Side-chain substitutions in a minibinder against a DUF4406 protein

The binder covers a largely helical surface on a DUF4406 domain-containing protein from Dyadobacter. Two helical stretches of this target present hydrophobic side chains, with charged residues and short loops around them. The binder is a helical miniprotein of 76 residues. All structures and outcomes described here are computed predictions, with no experimental test behind them.

Target sequence: MKKIYISGKITGVPIEQARAKFAEAERILMCSGMDPVNPMKNGLPETASWKEHMVEDIEMLLDCQAILMLSCWRTSKGAKIKKAIAEQMGMEILTFKERNIDQKNSGAIRQS

Starting binder sequence: MEAVEDAFEAFIEKARSAKNLKSFLRGFVDFIEEFEEEYDDDDDDDDDDEVEREMEAMFRLFAFFLREKGWRFNRQ

The predicted pose of the binder on its target:
């Protein structure tokens, strides 16, 4: 089963909206036969430093074969860093395709 | 001299002495934080070619040492 790290913006987004977005991605990956890795479930307390979060997140990412970039990643420094690591490690870079009114592609994972 | 060069050297030293993956990652995040501090002071709205080149060098160095250390973290 392929492990997929979910990367996206958390800071600057209402926390419940971020949780829902990551959980939806998690559900879609599971339906596709993948093993999602959701960084919002990393178990660190909110008192953990940015450094501690990044260390844990990168360790989780390195155990994955691909990274899924949520559409909001472009405004997240942390997501950009993890994408750059994934590229250097030769991981697949995945996105959910923008829907062209076709529900068949909703939530599908594409390699491109 | 240049704070970026000092950050690169500090990371290289830590990477060479790292005993395990977690220690290596801590050293790399230290490197990122130093790089981010220099970046925030100068580059809010500028040309990113130089910054992107430096960032790419940082990540290439990360990947180089990670491969050299040979820690296993991908299954299959």
């Amino acid at each position: 089963m392929k492990k997929i790290y979910i990367s996206g913006k958390i800071t600057g987004v209402p926390i419940e909206q971020a949780r829902a977005k990551f959980a939806e991605a998690e559900r879609i990956l599971m339906c596709s036969g993948m093993d999602p890795v959701n960084p919002m479930k990393n178990g660190l307390p909110e008192t953990a430093s940015w450094k501690e979060h990044m260390v844990e997140d990168i360790e989780m990412l390195l155990d994955c074969q691909a990274i899924l970039m949520l559409s909001c990643w472009r405004t997240s420094k942390g997501a950009k860093i993890k994408k750059a690591i994934a590229e250097q490690m030769g991981m697949e870079i995945l996105t959910f395709k923008e829907r062209n009114i076709d529900q068949k592609n909703s939530g599908a994972i594409r390699q491109s | 001299m240049e704070a970026v060069e000092d950050a690169f050297e500090a990371f290289i030293e830590k990477a060479r002495s790292a005993k395990n993956l977690k220690s290596f990652l801590r050293g790399f995040v230290d490197f990122i934080e130093e790089f981010e501090e220099e970046y925030d002071d100068d580059d809010d709205d500028d040309d990113d070619d130089e910054v992107e080149r430096e960032m790419e060098a940082m990540f290439r160095l990360f990947a180089f040492f990670l491969r050299e250390k040979g820690w296993r973290f991908n299954r299959q």

At the start, binder helix 2 lays L25, F28, V29 and I32 against target residues including M54, V55, I58, I81 and I85. Binder helix 3 adds F59, F62 and L66, which cover a patch including target L62, I85 and M89. Each variant is made from, and compared with, the parent sequence, meaning the best design so far. Substitutions always refer to the binder.

The first variant carries I32L/E36M/F59E/N74D, and predicted binding is reduced. In helix 3, binder F59 lies against target I81, A84, I85 and Q88, whereas glutamate only grazes A84 and Q88. Trading an aromatic ring for a charge on this mostly nonpolar patch is the likeliest cost, and the added contact between binder M36 and target W50 does not rescue the variant.

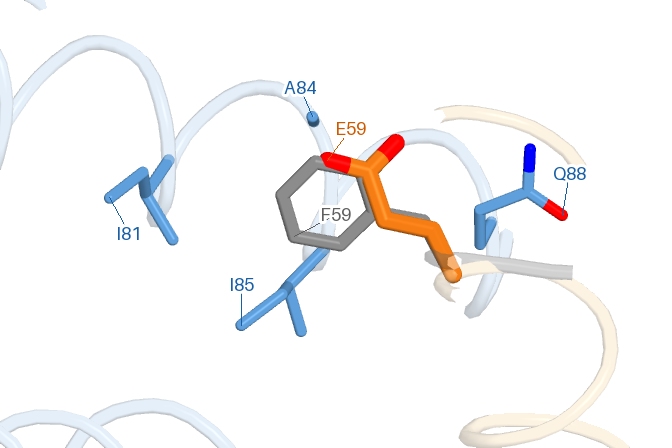
F59E beside target I81, A84, I85 and Q88, with the old side chain in gray, the new one in orange and target residues in blue. Only one of the repeated predictions is pictured each time, with dashes for its possible hydrogen bonds; only those that persist from model to model count as bonds in the text.

With L21F/L25F/R60F/F73Y, predicted binding is greatly reduced. The binder can no longer be placed reliably, so its new contacts are unknown. In the parent sequence, L25 of helix 2 fits against target I58 and E59, and a rigid phenylalanine ring may be too bulky there, although any of the substitutions could contribute.

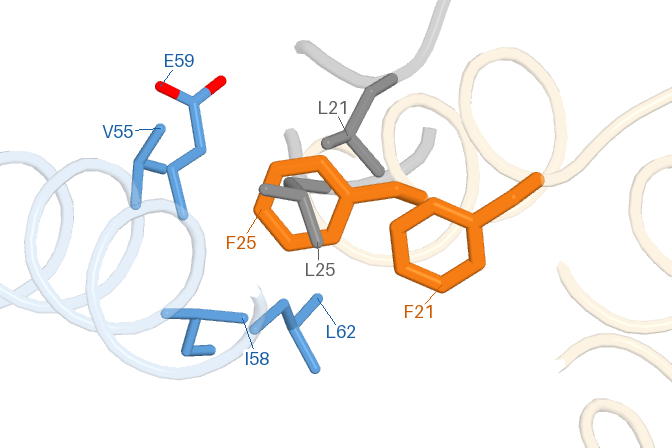
L25F and L21F with target V55, I58, E59 and L62.

L21R/D48E/W71F/N74A greatly improves predicted binding. Binder L21 in helix 2 hardly reaches the target, but arginine, long and positively charged, forms salt bridges with target E59 and D63, while binder K22 gives up its own bridge to target E59. In the binder's terminal loop, A74 replaces the glancing contacts of asparagine with a backbone-to-backbone hydrogen bond to target L62 and packing against target D63 and C64. Binder positions 48 and 71 make no lasting contact before or after, so the gain probably comes from 21, 74 or both. All four substitutions enter the parent sequence.

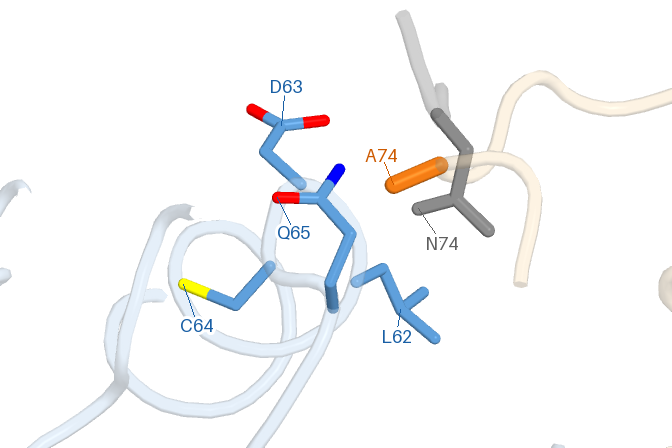
N74A with target L62, D63, C64 and Q65.

For D6E/E36G/R60A/F73T, predicted binding is sharply reduced. Binder E36 loses its salt bridge to target K77, and the flexible glycine replacing it may also destabilize helix 2. Binder A60 scarcely reaches target Q88, where arginine had packed, and T73 keeps target M89 but loses target L62. These losses arrive together, so their shares cannot be separated.

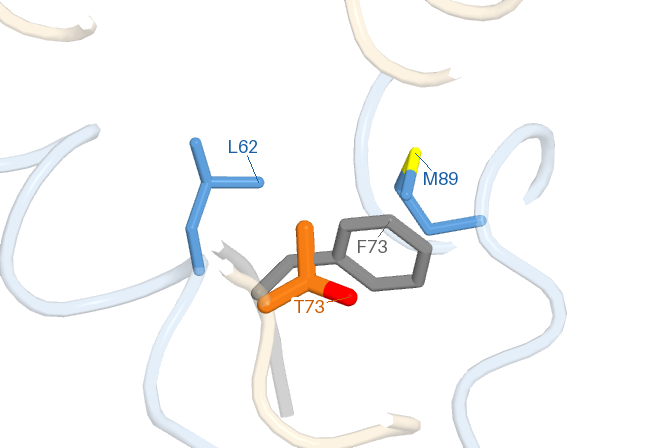
F73T with target L62 and M89.

The variant L25D/E33K/E56D/Q76N shows strongly reduced predicted binding, and no dependable model of the complex emerges. Binder L25 had rested on target I58, E59 and L62. Aspartate would put a negative charge beside both hydrophobic and acidic side chains, a plausible reason for the loss. The packing of binder E33 on target W50, and of binder Q76 on target G90 and M91, may also suffer.

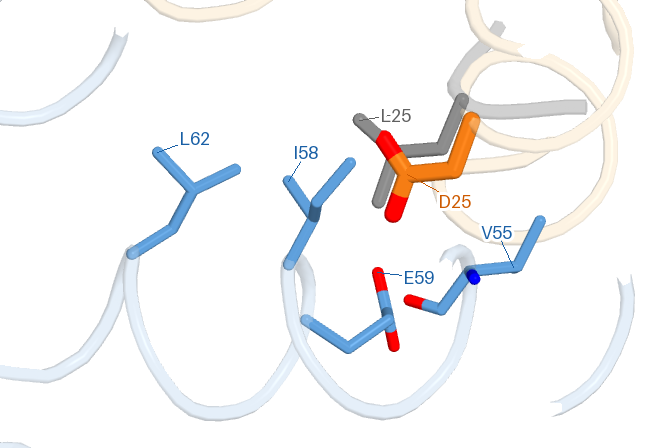
L25D, laid onto the parent's pose, with target V55, I58, E59 and L62.

K22Q/V29F/E33K/F59D greatly reduces predicted binding and leaves the binder's position uncertain. In the parent sequence, V29 of helix 2 nestles against target K51, M54 and V55, where phenylalanine may not fit. F59D again brings an acid to the patch around target I81 and I85, and K22Q removes the charge that pairs with target E56.

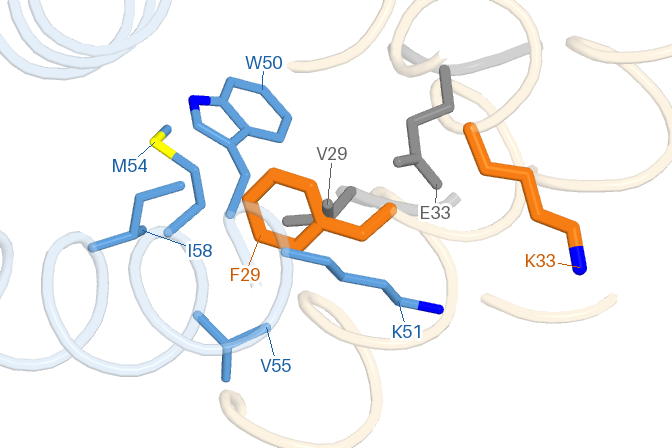
V29F and E33K with target W50, K51, M54, V55 and I58.

With F8K/L25V/M55R/R75L, predicted binding is improved. Binder R75 only brushes target Q65, whereas leucine packs against target Q65, G90 and M91, giving the terminal loop a nonpolar foothold. The smaller V25 sits on target V55 and I58, releasing target E59 and L62. Binder R21 now hydrogen-bonds to the backbone of target E59 and packs against target L62, perhaps because valine leaves it room. Binder K8 and R55 have little or no contact. All four substitutions are carried forward.

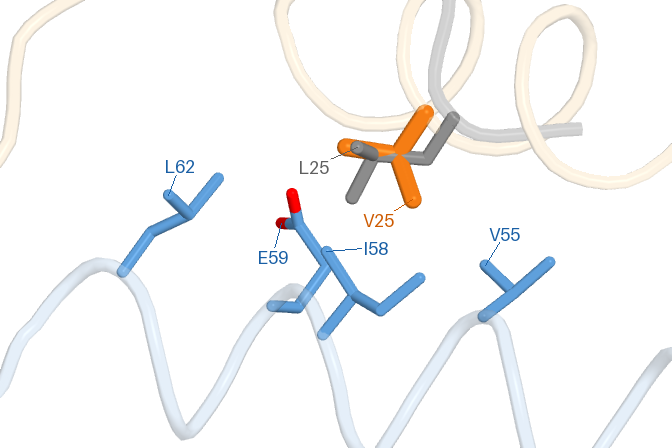
L25V with target V55, I58, E59 and L62.

Introducing F59A/R60A/L66A/F73Y leaves predicted binding much reduced. The alanines in helix 3 still touch the target, but position 59 loses target I81 and position 66 loses target L62. Methyl groups probably cannot fill the space that the larger side chains occupied. Binder Y73 gains a backbone hydrogen bond to target L62 as A74 loses its own, and binder R55 ends up near the like charge of target K80.

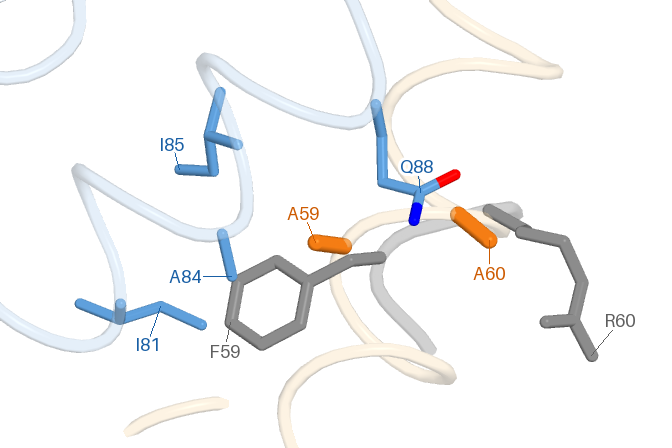
F59A and R60A with target I81, A84, I85 and Q88.

For R21Y/V29Q/D30Q/L75T, predicted binding is heavily reduced, with no trustworthy placement of the binder. The parent's contacts suggest why. Tyrosine cannot reproduce the salt bridges from binder R21 to target E59 and D63, nor can glutamine replace the one from binder D30 to target K51. V29Q also brings a polar amide toward target M54 and V55.

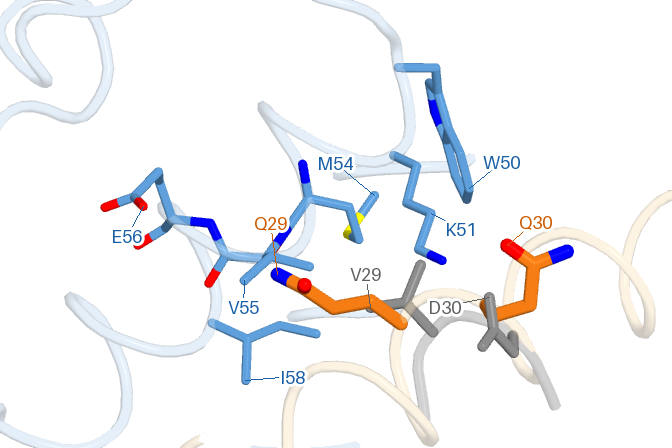
V29Q and D30Q, laid onto the parent's pose, with target W50, K51, M54, V55, E56 and I58.

R26S/E33M/D40R/L75N leaves predicted binding essentially unchanged. Binder S26 hydrogen-bonds to target K51, where arginine had packed on target K51 and V55, and binder M33 keeps target W50 while adding K51. Meanwhile, the salt bridge from binder D40 to target K77 disappears, and binder N75 only skims the target loops. Gains and losses may cancel, or each may be small. The parent sequence is retained.

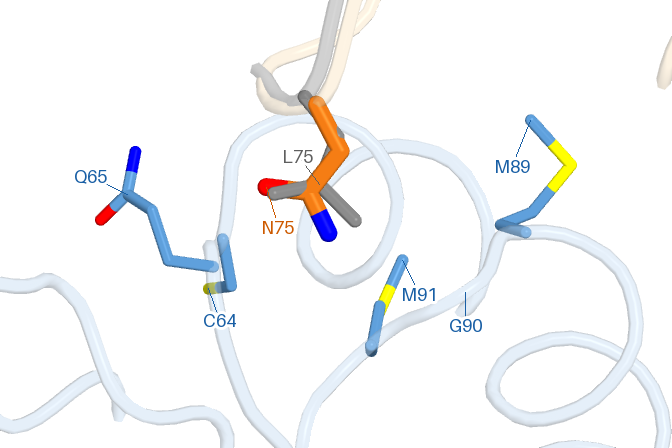
L75N with target C64, Q65, M89, G90 and M91.

In the variant R21Q/V29L/F59Y/F62L, predicted binding is greatly reduced, and the binder shifts on the target. Binder Q21 hydrogen-bonds to target E59 but cannot form salt bridges. Tyrosine at binder position 59 moves to target K80 and I81, and leucine at binder position 62 loses the ring's packing against target L62 and I85. Binder F28 and I32 also lose their contacts, suggesting that reshaping the central side chains disturbs the seating of both helices.

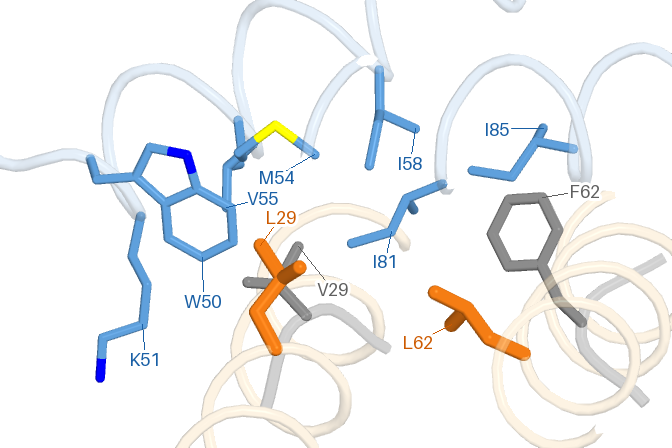
V29L and F62L with target W50, K51, M54, V55, I58, I81 and I85.

R21K/F28E/A63I/L66V sharply reduces predicted binding, and the modelled complex is too uncertain to read. F28E would bury a charge where the ring had met target I85, while A63I and L66V put beta-branched residues, which favor helices less, into helix 3. Lysine retains the charge at binder position 21 but may not match the hydrogen bonding of arginine.

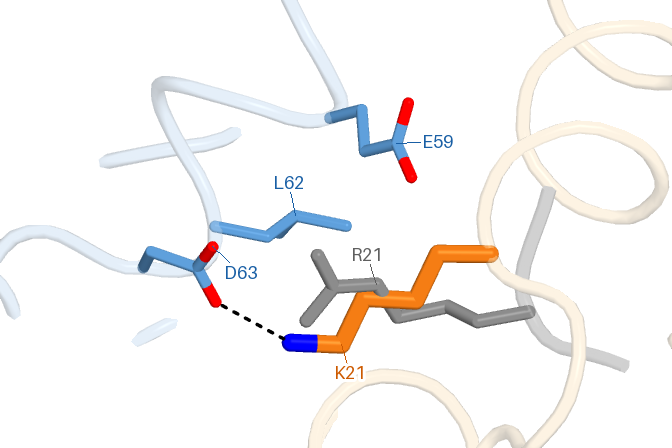
R21K with target E59, L62 and D63.

With S17K/R60A/R67K/L75M, predicted binding is about the same, and the parent sequence stays. Binder M75 keeps leucine's contacts with target Q65 and M91, though not G90, as suits an exchange between similar hydrophobic residues. Binder A60 largely lets go of target Q88 at no evident cost, which suggests that R60A was not the main problem in the earlier variants containing it.

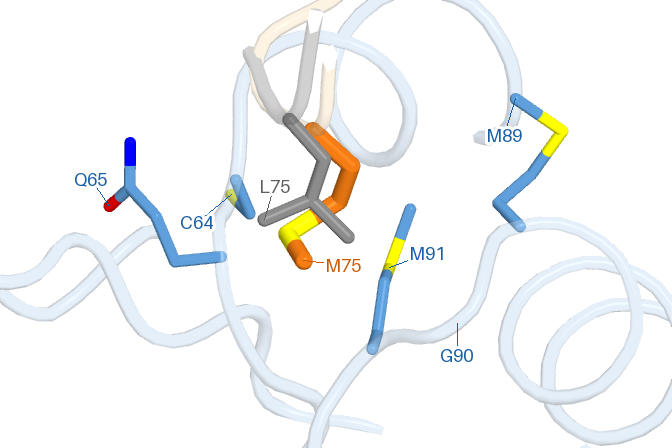
L75M with target C64, Q65, M89, G90 and M91.

The substitutions V25I/F28I/E56D/R60H reduce predicted binding. Binder I28 loses the ring's contact with target I85 and only grazes target I58. Binder I25 touches more of the target than valine does, adding E59 and L62, but binder R21 loses its hydrogen bond to the target E59 backbone. That bond is also absent with leucine at 25, so a larger residue there may crowd the arginine.

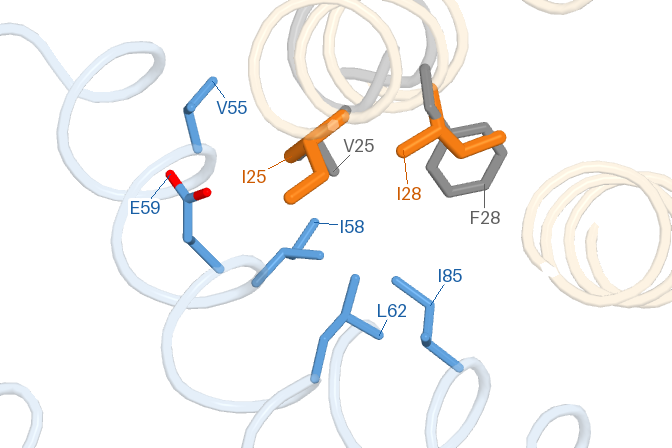
V25I and F28I with target V55, I58, E59, L62 and I85.

For R26S/D40R/R67K/F73T, predicted binding is effectively unchanged, and nothing is carried forward. Binder S26 again hydrogen-bonds to target K51, and R40 again gives up target K77. Binder T73 this time retains both target L62 and M89. An aromatic ring at 73 therefore seems dispensable in this parent sequence, and the earlier loss with F73T may reflect its different background or a companion such as E36G.

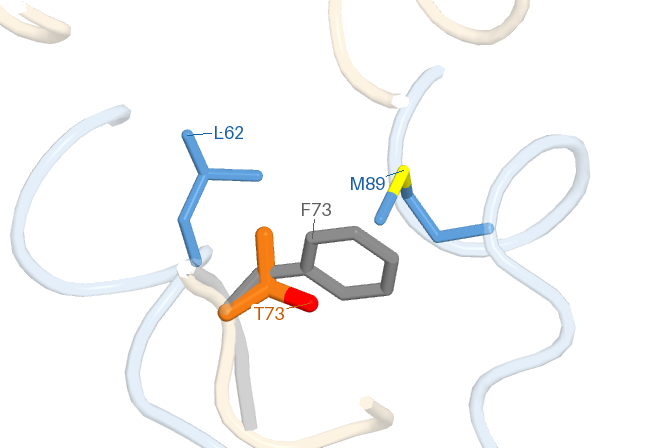
F73T beside target L62 and M89.

With K22R/F62Y/A63E/L75K, predicted binding is strongly reduced. Binder R22 keeps the salt bridge to target E56 but loses target V55. Binder Y62 makes only faint contact where phenylalanine had packed on target L62 and I85, possibly because its hydroxyl suits that nonpolar site poorly. Binder K75 loses the loop packing, and a new hydrogen bond from binder E63 to target Q88 does not compensate.

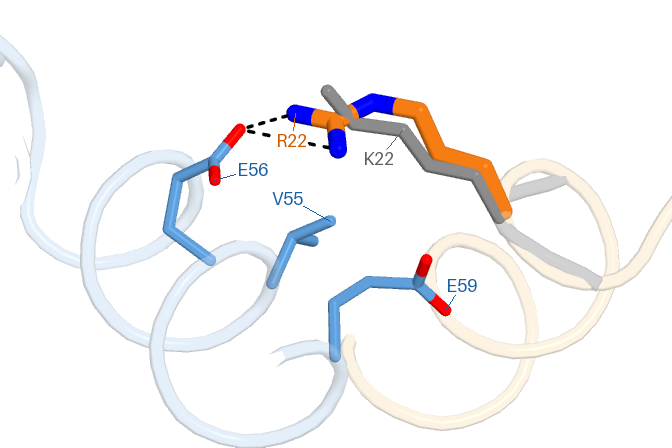
K22R with target V55, E56 and E59.

The best design overall is the starting binder with F8K/L21R/L25V/D48E/M55R/W71F/N74A/R75L. Its predicted binding is greatly improved over the start, and its interface is modelled with confidence.

Final binder sequence: MEAVEDAKEAFIEKARSAKNRKSFVRGFVDFIEEFEEEYDDDDDDDDEDEVEREREAMFRLFAFFLREKGFRFALQ

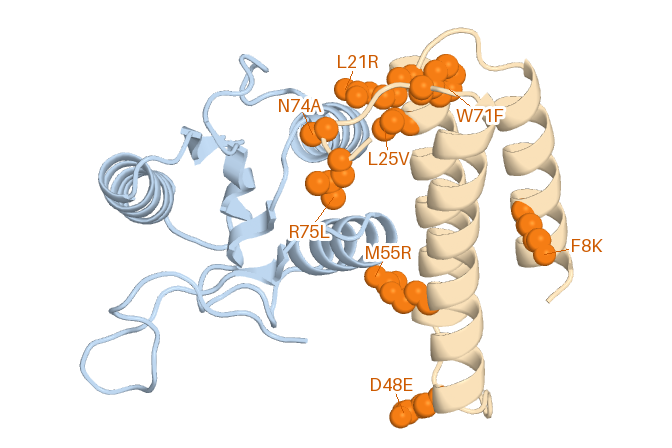
The whole final complex, with the target in pale blue, the binder in pale orange and side chains that differ from the start as orange spheres.

Because the substitutions come in groups, preferences at single positions remain inferences. The predictions favor a closely fitted hydrophobic center, with phenylalanine at binder positions 28, 59 and 62 around target I85, leucine at 66 over target L62 and M89, and compact valines at 25 and 29 against target M54, V55 and I58. Around it they favor complementary charges, above all binder R21 facing target E59 and D63, along with K22 facing target E56 and D30 facing target K51. In the binder's terminal loop, alanine at 74 accompanies a backbone hydrogen bond to target L62, and leucine or methionine at 75 covers target M91, although asparagine is tolerated in one combination.

Binder positions 26, 40, 60 and 67 appear more forgiving. The predictions argue against acids at binder positions 25, 28 or 59, added bulk at 25 or 29, shrinking or hydroxylating the central phenylalanines, and giving up the arginine at 21.